Client: The site I'm interested in includes the target's only tryptophan, set in a strand. The target is an HP0495 family protein from Helicobacter, and the binder is a nanobody.

Target: MRHIEGKPNIIYPCKWEFRIIGESQERLTTIIQELVQKPYNLIIKNHSSKGRFISMHLDVEVIDETERNSIYSALSSHPEVKMVL

Starting binder: QVQLQESGGGLVQAGGSLKLSCTASGLNLNNYLVGWFRQIARKKREFVASIIISFDIINYLDSVKGRFIISRDDAKNTLYLQMNSLKPEDTAVYYCAAARSGGIGDDFEGADYWGQGTQVTVSS

Co-folded model of the target and the binder:
Amino acid sequence: MRHIEGKPNIIYPCKWEFRIIGESQERLTTIIQELVQKPYNLIIKNHSSKGRFISMHLDVEVIDETERNSIYSALSSHPEVKMVL
Amino acid sequence: QVQLQESGGGLVQAGGSLKLSCTASGLNLNNYLVGWFRQIARKKREFVASIIISFDIINYLDSVKGRFIISRDDAKNTLYLQMNSLKPEDTAVYYCAAARSGGIGDDFEGADYWGQGTQVTVSS
Repeated sequence: MRHIEGKPNIIYPCKWEFRIIGESQERLTTIIQELVQKPYNLIIKNHSSKGRFISMHLDVEVIDETERNSIYSALSSHPEVKMVL
Repeated sequence: QVQLQESGGGLVQAGGSLKLSCTASGLNLNNYLVGWFRQIARKKREFVASIIISFDIINYLDSVKGRFIISRDDAKNTLYLQMNSLKPEDTAVYYCAAARSGGIGDDFEGADYWGQGTQVTVSS
């Protein structure tokens, strides 16, 4: 029997996918444009079953863990961002 | 300290149903992207279904849509997969997984936590 021990090692630079939950596509797009100062790809993926929430997927190259955590913190701190995964 | 424990697998005839359970300890599933993967021996794990519980955002593999239903019981910190109209091609080891961050790629294969798996065998 094998089990997974710990988190996988991440090799930087790499493309990272953030999942950003909010209530408005237009607002999330604007927030991401303001906070992410490098090229990215942004895709609308899913709505909640009742349509109140939207999940957007942000693909961006991160050069190290510090940059990944900085983007995460900026996004998750915004009051209109409900969750960042 | 975190554990995901699957149960509910077994042998079932084609057209039958099974309900899988995944009980978490050491984490609150409401704070995670959680879901189910399956693996046929020596093949890549295949995404089956996921949910972001707090926002009721649910995804399914196309081939299981309408047959499989993901659900949860928050009081029991348990995720379920109701599997209906089972086919022999659904035969696999089913894994529960939980992720706090998106990671590399679209299907959260880099999930932080995985269960040990439960075997589902569908006979014709």

Consultant: Every structure and outcome here is a model's prediction, untested by experiment. Numbering runs sequentially along each chain, without an antibody scheme. At the start, the binder's CDR2 lies against the target's I21, F53 and M83, while CDR3 pairs its backbone with the target's E17, beside that tryptophan, W16.

Client: The first round makes F55L in CDR2, with R100V, G103R and F108Y in CDR3. Is that an improvement or a regression?

Consultant: A predicted regression. The model cannot place this binder reliably. The original F55 nestles against the target's I21, F53, K82 and M83, so losing its ring could matter, but four simultaneous substitutions leave the cause open.

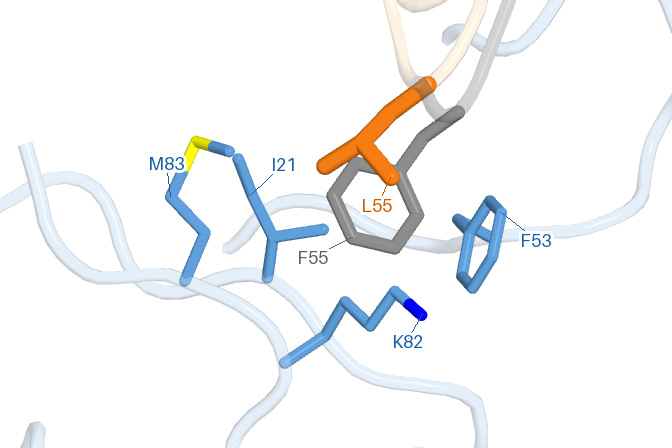
F55L beside target I21, F53, K82 and M83, with the old side chain gray, the new one orange and target residues blue. Each close-up shows one of several predicted models, with close polar atoms joined by dashes; the discussion ignores those that don't recur across predictions.

Client: Would G103S, I104P, D106G and G110Y, all in CDR3, make a stronger or weaker candidate?

Consultant: Far stronger, by prediction, and all four carry forward as the running best. The pose shifts. S103 keeps the backbone bond to target E17, P104 extends the W16 contact to target I10 and C14, and Y110 newly covers target P8 and I10. G106 gives up a salt bridge to target K45 but removes a negative charge near E17. Binder S101 and G105 also gain hydrogen bonds to target W16 and K15. Better strand pairing and nonpolar coverage plausibly help, though no substitution can take sole credit.

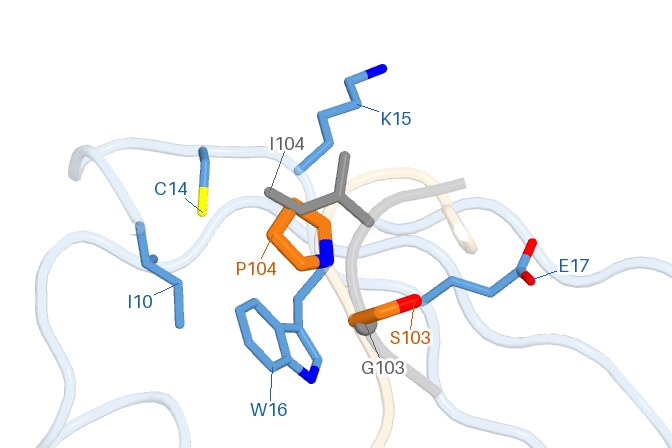
I104P and G103S beside target I10, C14, K15, W16 and E17.

Client: Would it bind better or worse after A99D in CDR3?

Consultant: Worse, the model suggests. Alanine only grazes target L85, whereas aspartate forms a salt bridge with target K7. The pose shifts, and binder G102 and Y110 gain hydrogen bonds to K7, but S101 loses target W16 and Y72, and G102 its backbone bond to L85. The trade appears unfavorable.

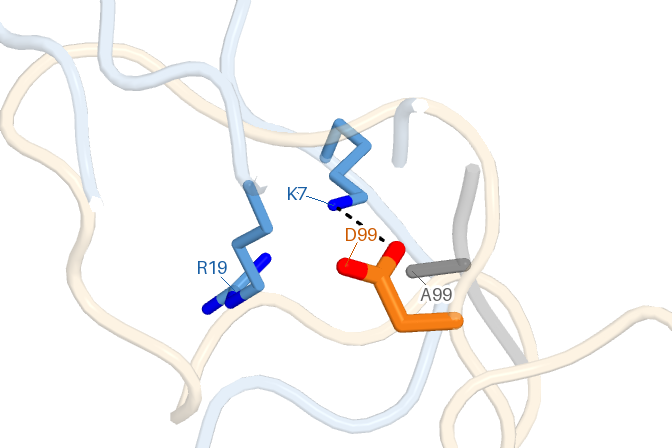
A99D with target K7 and R19.

Client: Is the effect of N30R in CDR1 plus E109D in CDR3 positive, negative or null?

Consultant: Negative for predicted affinity. Position 30 just brushes target M83 either way. E109 rests against target P8, which the shorter aspartate apparently cannot reach, and binder P104 and Y110 both lose target I10. That points toward E109D without isolating it.

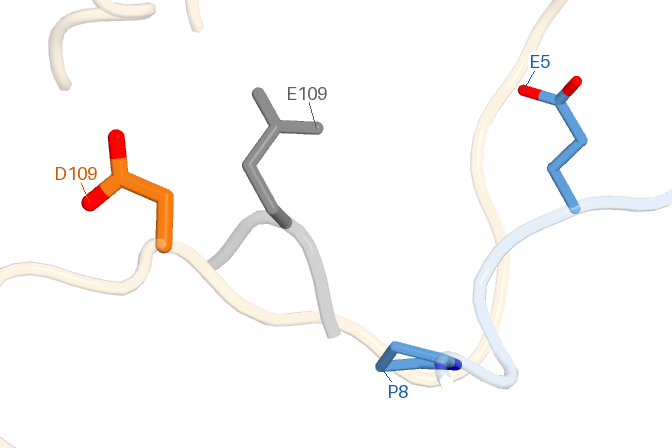
E109D near target E5 and P8.

Client: Does binding survive S103Y, F108Y, Y110R and D112G in CDR3 intact?

Consultant: No, it is expected to weaken. Y103 adds hydrogen bonds to target E17 and R19, and Y108 skims R19. However, R110 gives up the ring's close fit against target P8 and I10, and G112 drops a salt bridge to target K7. Those losses may outweigh the new polar contacts.

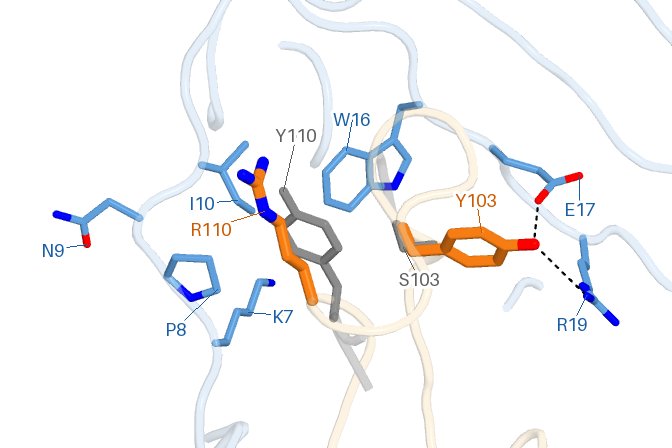
S103Y and Y110R with target K7, P8, N9, I10, W16, E17 and R19.

Client: With F55L alone, does it bind more tightly than the running best?

Consultant: No, far less tightly in the prediction, with no dependable binding arrangement. This isolates the CDR2 phenylalanine. Leucine is also hydrophobic, but presumably lacks the broad, flat surface to span target I21, F53, K82 and M83.

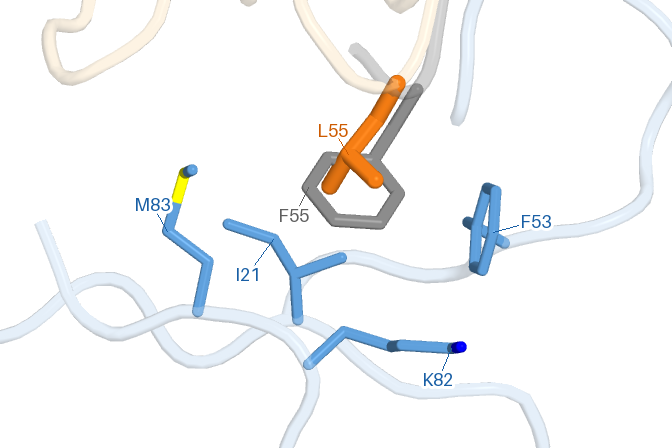
F55L against target I21, F53, K82 and M83.

Client: Is S103I in CDR3 an improvement or a regression?

Consultant: A large computed regression. The backbone bond to target E17 persists, yet binder S101 loses its bond to target W16, E109 leaves P8, and Y110 leaves I10. Isoleucine branches right beside the backbone, which might push the surrounding loop out of place.

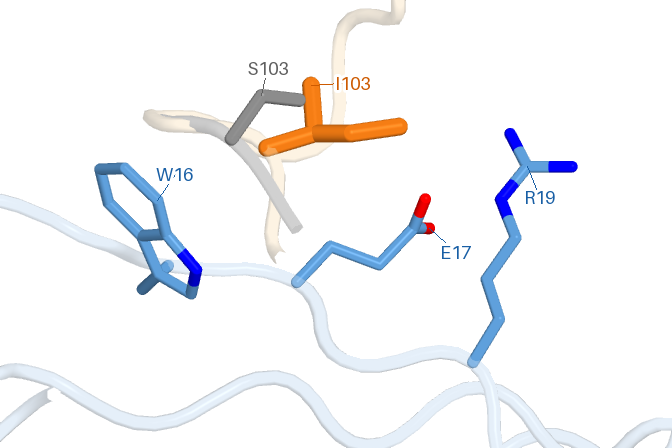
S103I near target W16, E17 and R19.

Client: Do R100M and S103R in CDR3 make a stronger or weaker candidate?

Consultant: Neither. It looks equivalent in the model, so the running best stays. Position 100 remains in light contact with target Y72 and L85. R103 keeps its backbone pairing and adds a salt bridge to target E17, but brings positive charge near target R19. Binder L33 gains target L85, while G102, P104 and E109 lose contacts. Gains and losses seem to cancel.

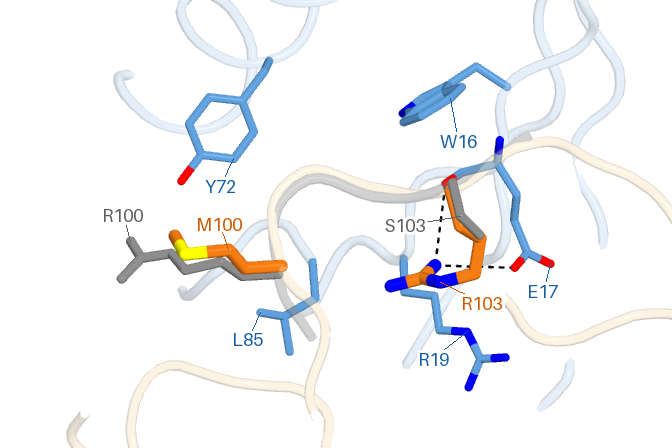
S103R and R100M with target W16, E17, R19, Y72 and L85.

Client: Better or worse after L33F in CDR1, D56N and N59Q in CDR2, and G106L in CDR3?

Consultant: Much worse, as modelled. F33 adds target L85 to its R19 contact, but N56 loses the hydrogen bonds to target S49, and Q59 the one to N46. L106 finds no stable partner, and CDR3 loosens elsewhere. Even conservative substitutions can upset hydrogen-bond geometry, which may be the trouble here.

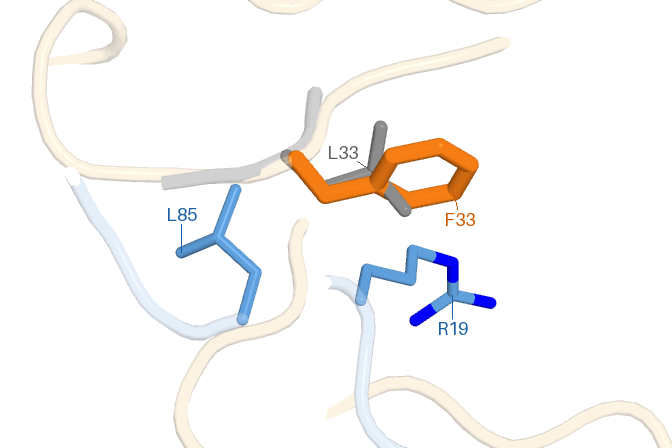
L33F beside target R19 and L85.

Client: What is the effect of Y110W in CDR3 on affinity?

Consultant: It is predicted to be negative. Tryptophan keeps target P8 but loses I10, as does binder P104. Binder S101 and G102 also let go of target Y72 and L85. The larger ring seems to fit this patch less well than tyrosine.

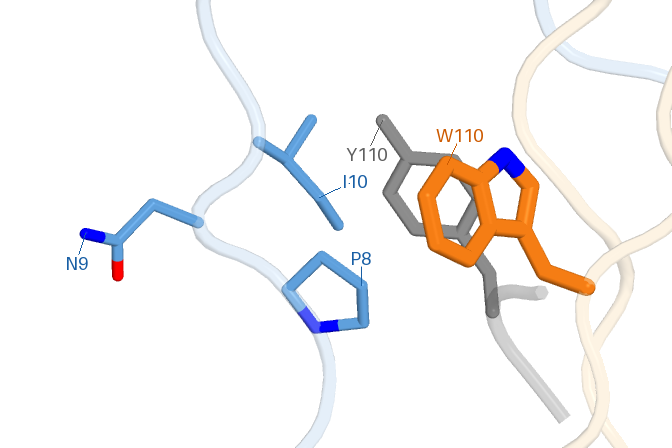
Y110W near target P8, N9 and I10.

Client: Does binding survive A99D together with R100S in CDR3?

Consultant: Not intact, since the prediction is weaker. D99 forms salt bridges with target K7 and R19, and other hydrogen bonds to both appear, while S100 stays peripheral. Yet binder S101, G102 and P104 lose target Y72, L85 and I10, respectively. Again, charge pairing seems to come at the expense of the loop's fit.

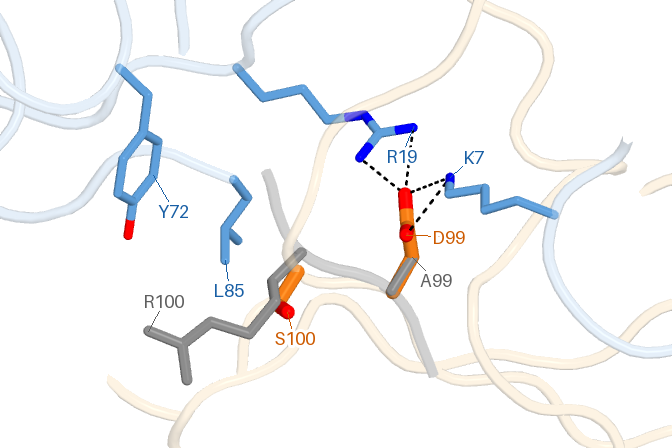
R100S and A99D with target K7, R19, Y72 and L85.

Client: Does pairing A99D with F108W in CDR3 give tighter binding than the running best?

Consultant: Yes, tighter by prediction, and both carry forward. The contacts don't explain it. D99 merely grazes target L85, W108 has no lasting target contact, and binder S101 and G102 lose interactions. Since A99D alone fares worse, the tryptophan appears to matter, perhaps by shaping the loop, but it is never tried alone.

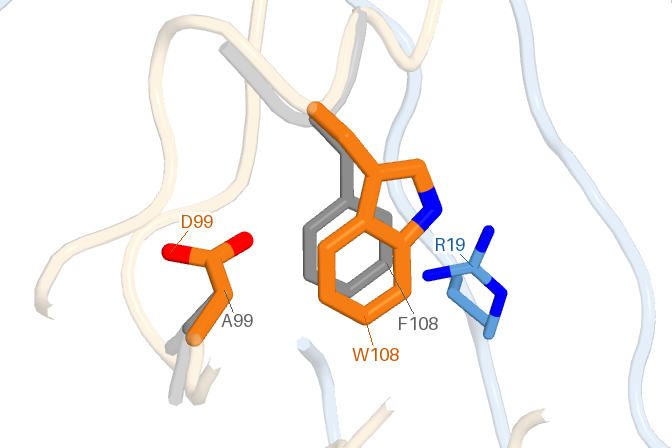
A99D and F108W near target R19.

Client: Is L33E in CDR1 an improvement or a regression?

Consultant: A predicted improvement, and it joins the running best. Leucine simply leans on target R19, whereas glutamate forms a salt bridge with it. Binder I58 also gains a backbone hydrogen bond to target N46. Complementing the arginine's charge probably suits this spot better than nonpolar contact alone.

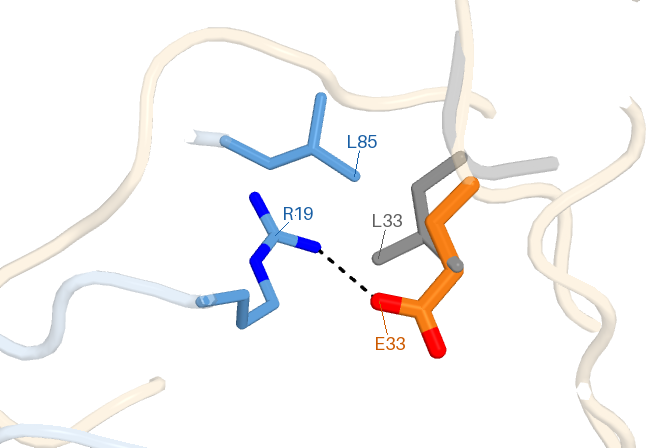
L33E beside target R19 and L85.

Client: Would E33F in CDR1, I52E in CDR2, and G102L and D112V in CDR3 make a stronger or weaker candidate?

Consultant: Far weaker, the model indicates, with no trustworthy placement. The substitutions remove the acids that pair with target R19 and K7, put a charge where isoleucine meets target L85, and enlarge a glycine lying near target W16 and E17. Any of these could contribute.

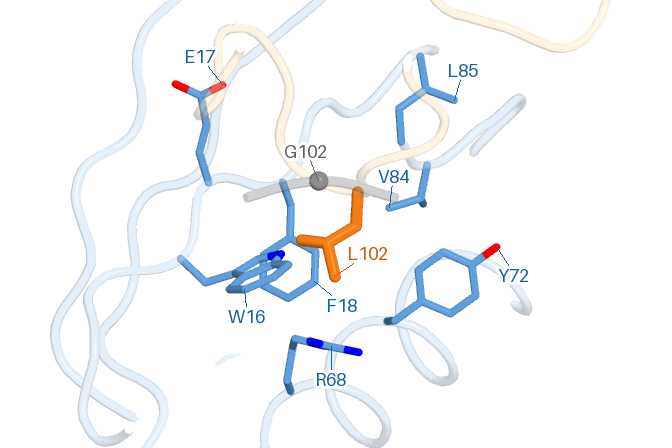
G102L, laid onto the earlier design's pose, among target W16, E17, F18, R68, Y72, V84 and L85.

Client: Would it bind better or worse after G102L and Y110W in CDR3?

Consultant: Far worse, according to the prediction. L102 makes closer contact with target W16, F18 and Y72, but binder P104 loses target C14. W110 keeps its backbone bond to target K7 and leans on K7 and P8, yet again misses I10. Leucine may wedge the loop away, though Y110W is already unfavorable alone.

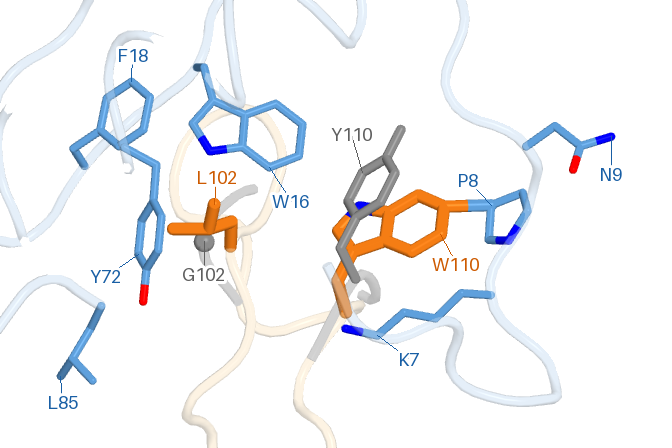
G102L and Y110W with target K7, P8, N9, W16, F18, Y72 and L85.

Client: What effect do G102F, G105E, Y110M and A111F in CDR3 have?

Consultant: A strongly negative one on computed binding, and the model finds no convincing complex. Two glycines along the target's K15 to E17 strand gain side chains, the ring over target P8 and I10 disappears, and a bulky group replaces alanine near target K7. Crowding is plausible, but the causes cannot be separated.

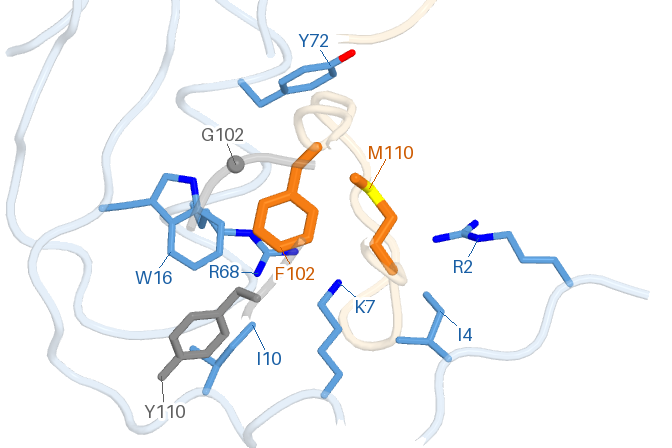
G102F and Y110M, laid onto the earlier design's pose, with target R2, I4, K7, I10, W16, R68 and Y72.

Client: Does binding survive F55I in CDR2 intact?

Consultant: No, it is predicted to weaken sharply. Isoleucine still reaches target I21 and F53 but loses K82 and M83, and binder I57 leaves target N46. Like leucine, it appears unable to cover what the aromatic ring does.

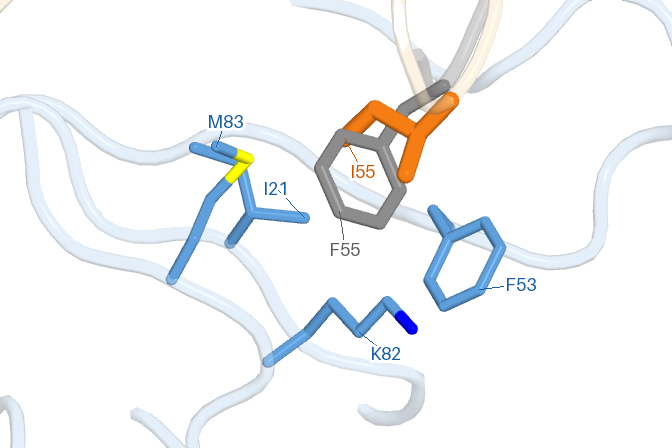
F55I against target I21, F53, K82 and M83.

Client: Which design is best overall, and what does this target want?

Consultant: The best carries L33E, A99D, G103S, I104P, D106G, F108W and G110Y. It is predicted to bind far better than the start, with a confidently modelled interface.

Final binder: QVQLQESGGGLVQAGGSLKLSCTASGLNLNNYEVGWFRQIARKKREFVASIIISFDIINYLDSVKGRFIISRDDAKNTLYLQMNSLKPEDTAVYYCAADRSGSPGGDWEYADYWGQGTQVTVSS

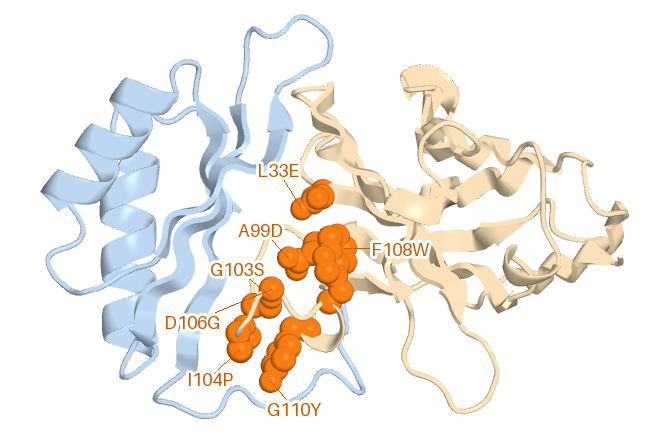
The whole final complex, target pale blue and binder pale orange, with side chains that differ from the start as orange spheres.

Consultant: In CDR2, the predictions favor phenylalanine at 55 against target I21, F53, K82 and M83, supported by nonpolar I52 and I57 and by D56 hydrogen bonding to target S49. In CDR3, they favor S103 and G105 pairing backbones with target E17 and K15, proline at 104 against target C14 and W16, and E109 and Y110 over target P8, with the tyrosine also reaching I10.

Acids suit the target's basic residues: binder E33 and D99 pair with R19 in the final model, and D112 with K7. However, D99 is favored only alongside W108.

The predictions argue against leucine or isoleucine at binder position 55, isoleucine at 103 and tryptophan at 110. Bulk at 102 also looks risky, though it is tried only in combinations. An extra salt bridge seems a poor bargain whenever it disturbs CDR3's backbone pairing or nonpolar fit.